User: How can a 64-residue minibinder grip a site that mixes greasy helical side chains with polar loops and exposed backbone? The target is a Labilibaculum protein containing a dinitrogenase iron-molybdenum cofactor biosynthesis domain.

Target: MNHPKIIFAFAVSDSNKFEAKHFGDVDKYLIYEYCNESFNLLSHQTNTSKDLDEKQLNESIEKGNSIVKLLTDHKVQVLVSLQFGQNIKMINKHFIPVAIHDPNTEEIFKILLKNMKWIIDELEINPPEFRLFSINTGVLKSSIK

Starting binder: GPNFTKEQLKIIESMADLMDFYSPETVERGYKKLMEKKGIKPEEQVEIFKQAKELDLQREKEQQ

In silico complex, binder last:
């Protein structure tokens, strides 16, 4: 049997804690690989897009959002953050967004592992816009449309 | 209301796109330098940012 691999980006501070900031405003991303019912840390990626310099803004006007390119270059499929923008249209066209309400990292991993079937199914469906998932009070839920 | 140039409309749309990932304050701060370089007056910068926030809100409502 093949062991499917799924790449997650966790939006965190320099101290590796989830931040109460929008996904693009955080200090860095922890890139994790889910495989064989476990998470393995692949890399720490400093958020070089945090300050939106002139190059990034010109690219955004002409080519689309540079943070999407950064994440897709790392094969990221799922974003995990305390916050996203009010509108997530530019997010859920490319990534499965997971909004969390409890910054306890170990609990987040447990809940994701327990409910990974939902994430796998959403990726297999591959809709034009992925559903938003949330983790609240220890439960993974989705926004259904 | 203000009439925006084609260039200003591109900036508005880009700002609204970025608000999916960034706070409005981060987007405003990032675009301030760019708009100054393009000769956009401060009063116009305020109207552009206001319109970008309104566009972002409209997109949220259309999303549900």
């Amino acid at each position: 049997m093949n062991h499917p691999k799924i790449i997650f980006a966790f939006a965190v501070s320099d101290s590796n804690k989830f931040e109460a900031k929008h996904f693009g405003d955080v200090d860095k991303y922890l890139i994790y690989e889910y495989c064989n019912e476990s998470f393995n840390l692949l890399s720490h990626q400093t958020n070089t897009s945090k300050d939106l310099d002139e190059k990034q803004l010109n690219e955004s006007i002409e080519k689309g959002n540079s943070i999407v390119k950064l994440l897709t270059d790392h094969k990221v499929q799922v974003l995990v953050s305390l916050q996203f923008g009010q509108n997530i249209k530019m997010i859920n066209k490319h990534f499965i967004p997971v909004a969390i309400h409890d910054p306890n990292t170990e609990e987040i991993f447990k809940i994701l592992l327990k409910n990974m079937k939902w994430i796998i199914d959403e990726l297999e469906i591959n809709p034009p816009e992925f559903r938003l998932f949330s983790i609240n009070t220890g439960v993974l839920k989705s926004s259904i449309k | 209301g203000p009439n925006f140039t084609k260039e200003q409309l591109k900036i508005i749309e880009s700002m609204a796109d970025l608000m999916d990932f960034y706070s409005p304050e981060t987007v405003e701060r990032g675009y301030k330098k760019l708009m100054e370089k393009k000769g956009i007056k401060p009063e116009e910068q305020v109207e552009i940012f206001k319109q970008a926030k309104e566009l972002d809100l409209q997109r949220e409502k259309e999303q549900q």

Expert: It must cover nonpolar surface while giving buried polar groups hydrogen-bond partners. All structures and outcomes here are computer predictions, without lab measurement. Mutated residues are the binder's, and those they touch are the target's. Each variant builds on the best design so far, the reference.

User: Does Asp20→Ser, Leu34→Tyr, Lys37→Val and Leu57→Phe improve binding? Asp20 hydrogen-bonds to Gly85, Asn87, Lys89 and Met90; Leu34 touches Glu54 and target Leu57; Lys37 salt-bridges Glu54; binder Leu57 grazes Gln86.

Expert: Yes, predicted binding improves, and this becomes the reference. Ser20 trades the Lys89 backbone bond for one to Asn87's. Tyr34 additionally reaches Ile61 and hydrogen-bonds to Asn58, while Val37 and Phe57 make only glancing contact. Elsewhere, binder Asp56 now bonds to Gln86 and Asn87. Together, these gains may outweigh the lost salt bridge.

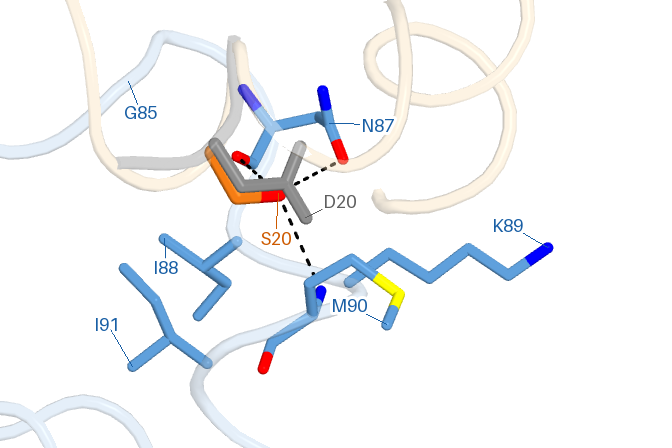
Asp20→Ser beside Gly85 and Asn87 through Ile91, with the old side chain gray, the new orange and target residues blue. Throughout, dashed lines are the polar contacts of just the one model drawn; some don't hold up in repeat predictions, and the text doesn't count them.

User: How do Leu18→Ile, Asp56→Tyr and Arg59→Lys alter recognition? Leu18 touches Leu52, Asp56 bonds to Gln86 and Asn87, and Arg59 contacts Asn87 and the like-charged Lys89.

Expert: Predicted recognition worsens sharply. Ile18 keeps Leu52 and Tyr56 bonds to the loop's backbone, but Lys59 loses Asn87. The polar loop may prefer the original pair.

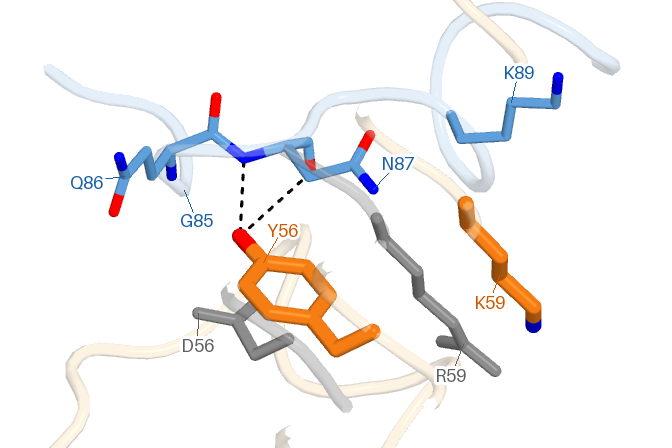
Asp56→Tyr and Arg59→Lys near Gln86, Asn87 and Lys89.

User: Up, down or flat for Asp17→Glu, Tyr22→Phe, Lys38→Ala and Glu60→Asp? Asp17 touches Met90; Tyr22 lies against Gly24, Leu52 and Ile67, bonding to Ser49's backbone; Lys38 skims Glu54 and Asn58; Glu60 contacts Gln86 and Asn87.

Expert: Far down, with no reliable placement predicted. Removing Tyr22's hydroxyl may cost the Ser49 bond.

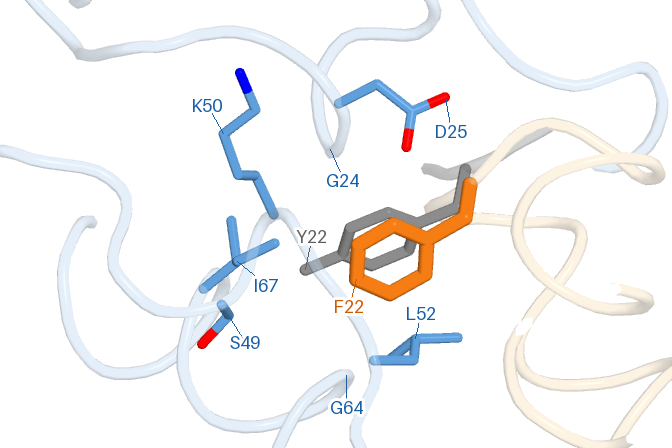
Tyr22→Phe near Ser49, Leu52 and Ile67.

User: Tighter, looser or the same with Ile11→Met, Ser23→Glu, Asp56→Ile and Gln63→Tyr? Ile11 brushes Ile61, Ser23 bonds to Asp25, Asp56 to Gln86 and Asn87, and Gln63 to Ile88's backbone.

Expert: Much looser in prediction, without a dependable pose. Glu23 could repel Asp25, and isoleucine's side chain cannot hydrogen-bond.

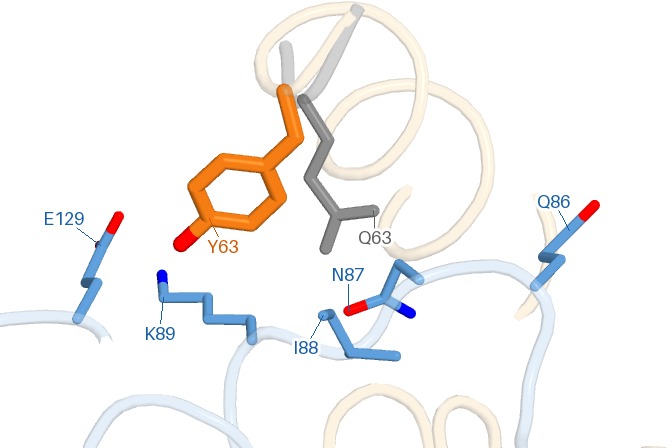
Gln63→Tyr overlaid on the reference pose, near Asn87, Ile88 and Lys89.

User: Is Ser20→Tyr, Tyr31→Phe and Gln63→Ser a gain? Ser20 nestles against Ile88, Met90 and Ile91, Tyr31 covers target Leu57 and Ile61, and Gln63 bonds to Ile88.

Expert: No, a large predicted loss, leaving the docking uncertain. Tyrosine probably overfills the space around Ser20.

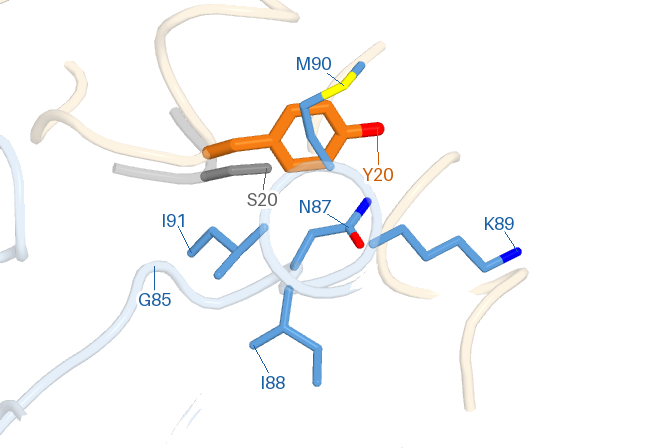
Ser20→Tyr near Asn87, Met90 and Ile91.

User: Does binding improve with Leu18→Glu, Phe21→Met and Gln63→Leu? Leu18 touches Leu52; Phe21 sits among target Phe23, Ile67, Val68, Met90 and Ile91; Gln63 bonds to Ile88.

Expert: No, predicted binding declines steeply, and no convincing complex emerges. Placing charge beside Leu52 and removing a well-enclosed ring could both hurt.

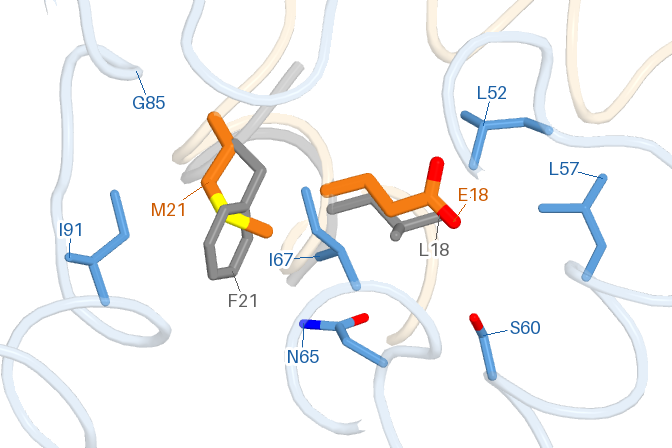
Phe21→Met and Leu18→Glu overlaid on the reference pose, near Leu52, Ile67 and Ile91.

User: What happens to recognition if Ser20→Asp joins Leu18→Ile, Asp56→Tyr and Arg59→Lys? Leu18 meets Leu52, and the other three all contact Asn87.

Expert: It is modelled as far worse than the reference. Asp20 bonds to the backbone of Lys89 through Ile91, but it and Lys59 lose Asn87. Restoring aspartate does not rescue the other three mutations.

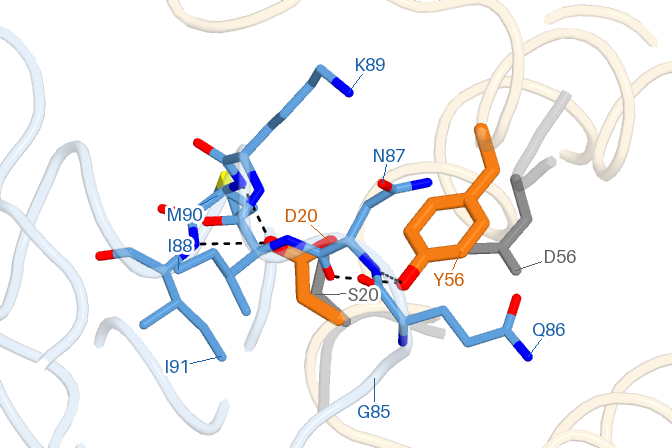
Ser20→Asp and Asp56→Tyr beside Gly85 through Ile91.

User: Which way does binding go with Ser20→Leu, Tyr22→Val, Glu60→Thr and Gln63→Asn? Tyr22 bonds to Ser49, while the others line Asn87.

Expert: Well down, with no trustworthy pose predicted. Leucine lacks serine's hydroxyl, and valine probably cannot span Tyr22's site.

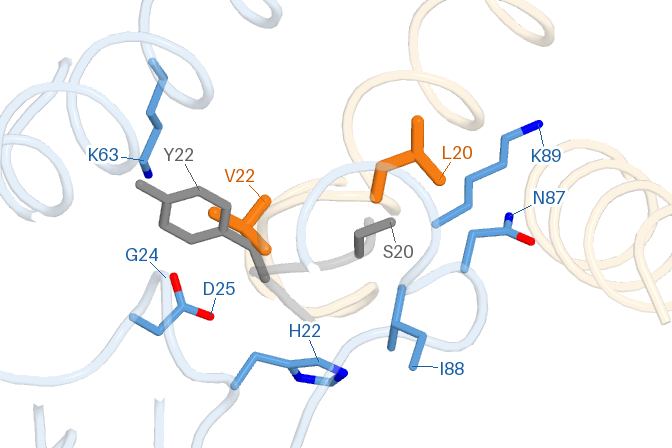
Ser20→Leu and Tyr22→Val near Gly24, Asp25, Asn87 and Ile88.

User: Your verdict on Asp17→Glu, Tyr22→Asn, Asp56→His and Arg59→Pro? Asp17 touches Met90, Tyr22 covers Leu52 and Ile67, and Asp56 and Arg59 meet Asn87.

Expert: Far looser, by prediction, and the placement is unclear. Asparagine offers little nonpolar surface, and proline may disrupt the binder's third helix.

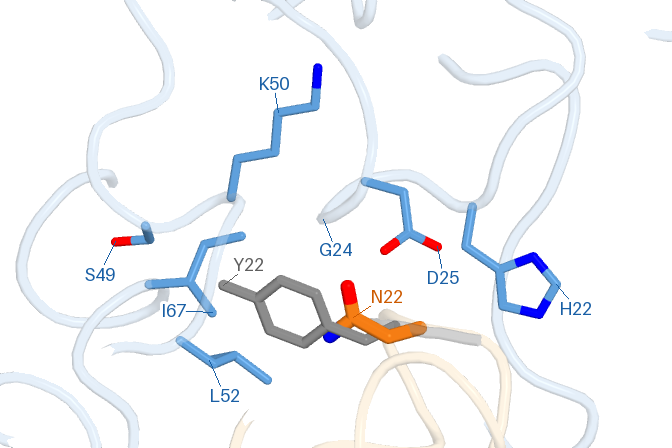
Tyr22→Asn overlaid on the reference pose, near Ser49, Leu52 and Ile67.

User: Do Ala16→Arg, Asp17→Ile, Asp56→Ser and Glu60→Gln gain binding? Ala16 grazes Asn87, Asp17 touches Met90, and Asp56 and Glu60 contact Gln86 and Asn87.

Expert: No, they are predicted to lose heavily, with no settled pose. Arginine might crowd Asn87, and serine may fall short of Asp56's partners.

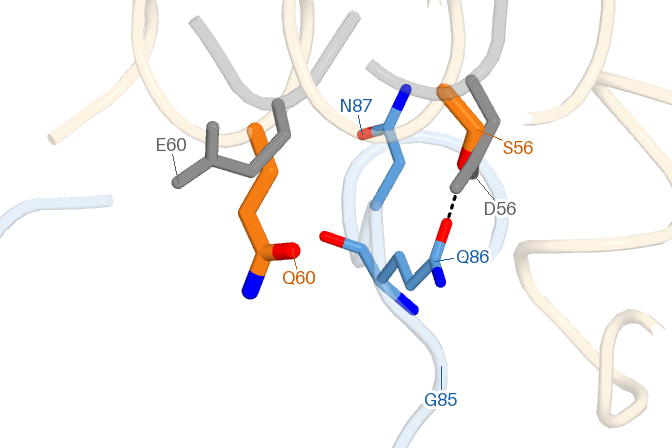
Glu60→Gln and Asp56→Ser near Gly85, Gln86 and Asn87.

User: Is binding better with Leu18→Ser, Tyr22→Asp, Ser23→Phe and Arg59→Thr? Leu18 and Tyr22 share Leu52, Ser23 bonds to Asp25, and Arg59 touches Asn87 and Lys89.

Expert: No, computed binding falls greatly, and the docking is doubtful. Two small polar residues likely leave Leu52 poorly covered.

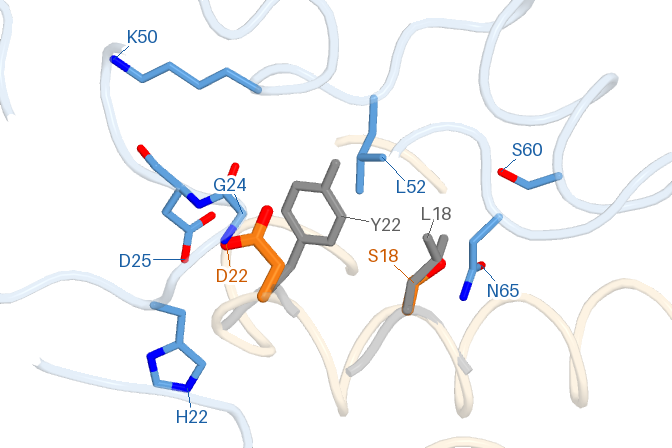
Tyr22→Asp and Leu18→Ser overlaid on the reference pose, near Gly24, Asp25 and Leu52.

User: How does recognition respond to Phe21→Gly, Tyr31→Phe, Val37→Asn and Asp56→Tyr? Phe21 fills a nonpolar pocket, Tyr31 covers target Leu57 and Ile61, Val37 skims Glu54, and Asp56 bonds to Gln86 and Asn87.

Expert: It worsens greatly, with no credible arrangement predicted. Glycine would empty the pocket and may loosen the binder's first helix.

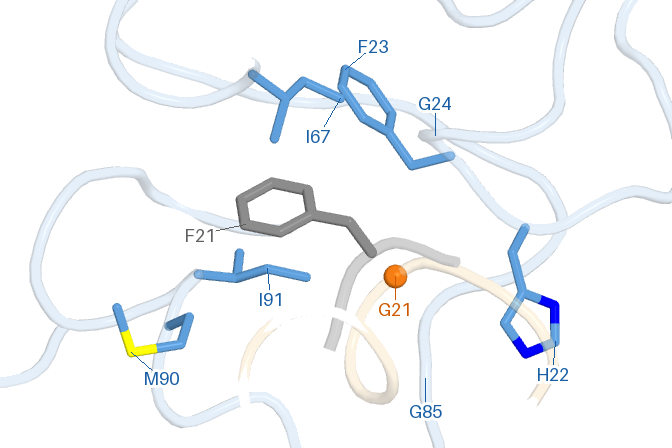
Phe21→Gly overlaid on the reference pose, near target Phe23, Ile67, Met90 and Ile91.

User: Up, down or flat with Asp17→Leu, Leu18→Ala and Tyr22→Val? Asp17 touches Met90, and the other two touch Leu52.

Expert: Steeply down in the model, which cannot place the binder reliably. Shrinking both neighbours of Leu52 probably removes useful packing.

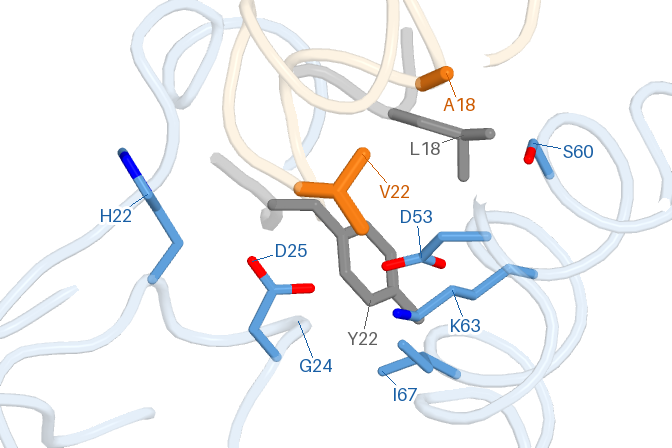
Tyr22→Val and Leu18→Ala near Gly24, Ser60 and Ile67.

User: Tighter or looser with Tyr31→Phe, Tyr34→Phe and Glu60→Met? Both tyrosines touch target Leu57 and Ile61, with Tyr34 also meeting Glu54 and bonding to Asn58. Glu60 contacts Gln86 and Asn87.

Expert: Tighter, as predicted, making this the new reference. Phe31 keeps Leu57; Phe34 keeps Leu57, Asn58 and Ile61 without the hydrogen bond; Met60 retains both partners. Binder Gln63 gains a bond to Gln86's backbone, while Ser23 loses one to Asp25. Less polar side chains may be cheaper to bury, though none earns individual credit. The earlier losses containing Tyr31→Phe likely came from its companions.

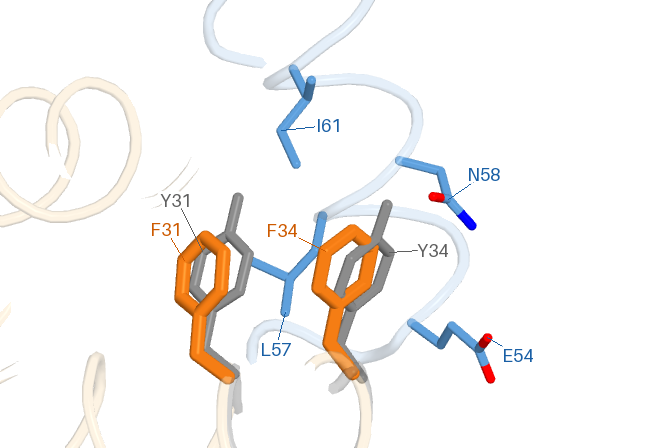
Tyr34→Phe and Tyr31→Phe near target Glu54, Leu57, Asn58 and Ile61.

User: Would Asp17→Ser, Ser20→Met, Tyr22→Trp and Met60→Glu count as a gain? Asp17 touches Met90, Ser20 bonds to Asn87 and nearby backbone, Tyr22 bonds to Ser49, and Met60 contacts Gln86 and Asn87.

Expert: No, the predicted loss is large and the pose unresolved. Methionine and tryptophan may fit poorly where hydroxyl-bearing residues made hydrogen bonds.

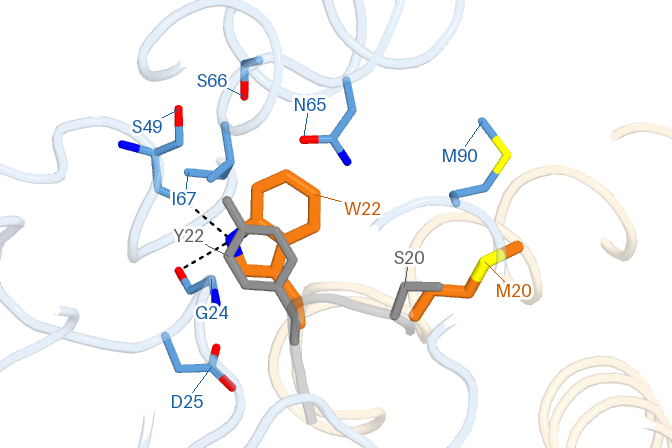
Tyr22→Trp and Ser20→Met near Ser49, Ile67 and Met90.

User: Do Ser14→Trp, Phe21→Met, Phe34→Val and Arg59→Val improve binding? Ser14 brushes Ile61, Phe21 reaches Val68 in its pocket, Phe34 covers target Leu57, Asn58 and Ile61, and Arg59 touches Asn87 and Lys89.

Expert: No, modelled binding drops substantially. Trp14 packs against Leu57 and Ile61, but Met21 misses Val68, Val34 touches only Glu54, and Val59 keeps only Asn87. Binder Ser20 also loses bonds to Asn87 and Met90. The added ring apparently cannot offset these losses.

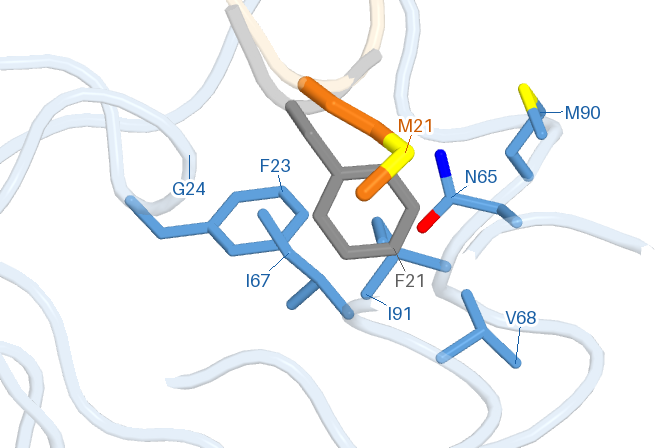
Phe21→Met near target Phe23, Ile67, Val68 and Ile91.

User: How do Tyr22→Leu, Val27→His and Arg59→Lys affect recognition? Tyr22 bonds to Ser49 and covers Leu52, which Val27 grazes; Arg59 touches Asn87 and Lys89.

Expert: Predicted recognition is much worse, with no firm docking. Leucine is greasy but lacks tyrosine's reach and hydroxyl, which may explain it.

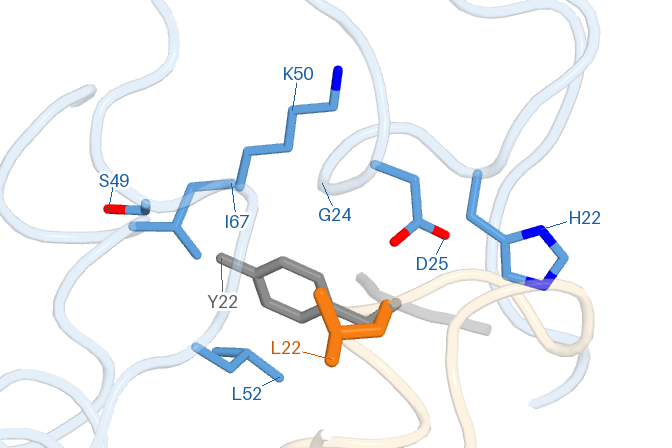
Tyr22→Leu overlaid on the reference pose, near Ser49, Leu52 and Ile67.

User: Which design is best overall, and what does this target want?

Expert: The best carries Asp20→Ser, Tyr31→Phe, Leu34→Phe, Lys37→Val, Leu57→Phe and Glu60→Met. Its interface is confidently modelled, and its predicted binding is far better than the start's.

Final binder: GPNFTKEQLKIIESMADLMSFYSPETVERGFKKFMEVKGIKPEEQVEIFKQAKELDFQRMKEQQ

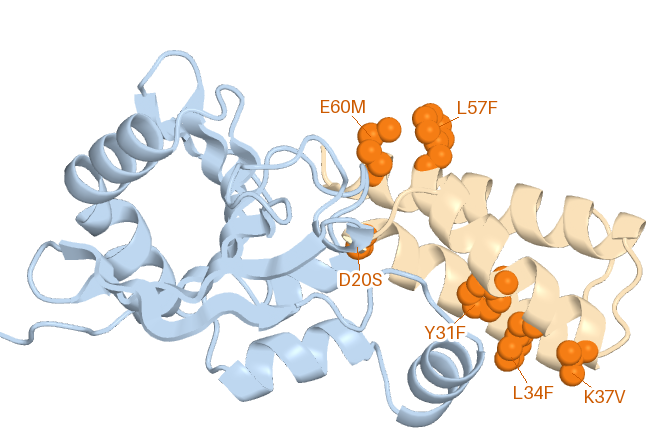
The final complex, with the target pale blue, the binder pale orange and changed side chains as orange spheres.

The predictions favor a central run of binder residues: small, polar Ser20 against target Gly85 through Ile91; aromatic Phe21 among target Ile67, Val68, Met90 and Ile91; and Tyr22 covering target Leu52 while bonding to Ser49. Binder Ser23 and Thr26 supply small polar partners for target Asp25.

On one flank, they favor phenylalanines at binder positions 31 and 34 over target Leu57. On the other, binder Asp56 and Gln63 hydrogen-bond around target Gln86 and Asn87, with the long Arg59 and Met60 packing alongside.

They disfavor bulk at binder position 20, smaller residues at 21, and replacing Leu18, Tyr22, Asp56 or Arg59. Because mutations always come in groups, each preference remains an inference.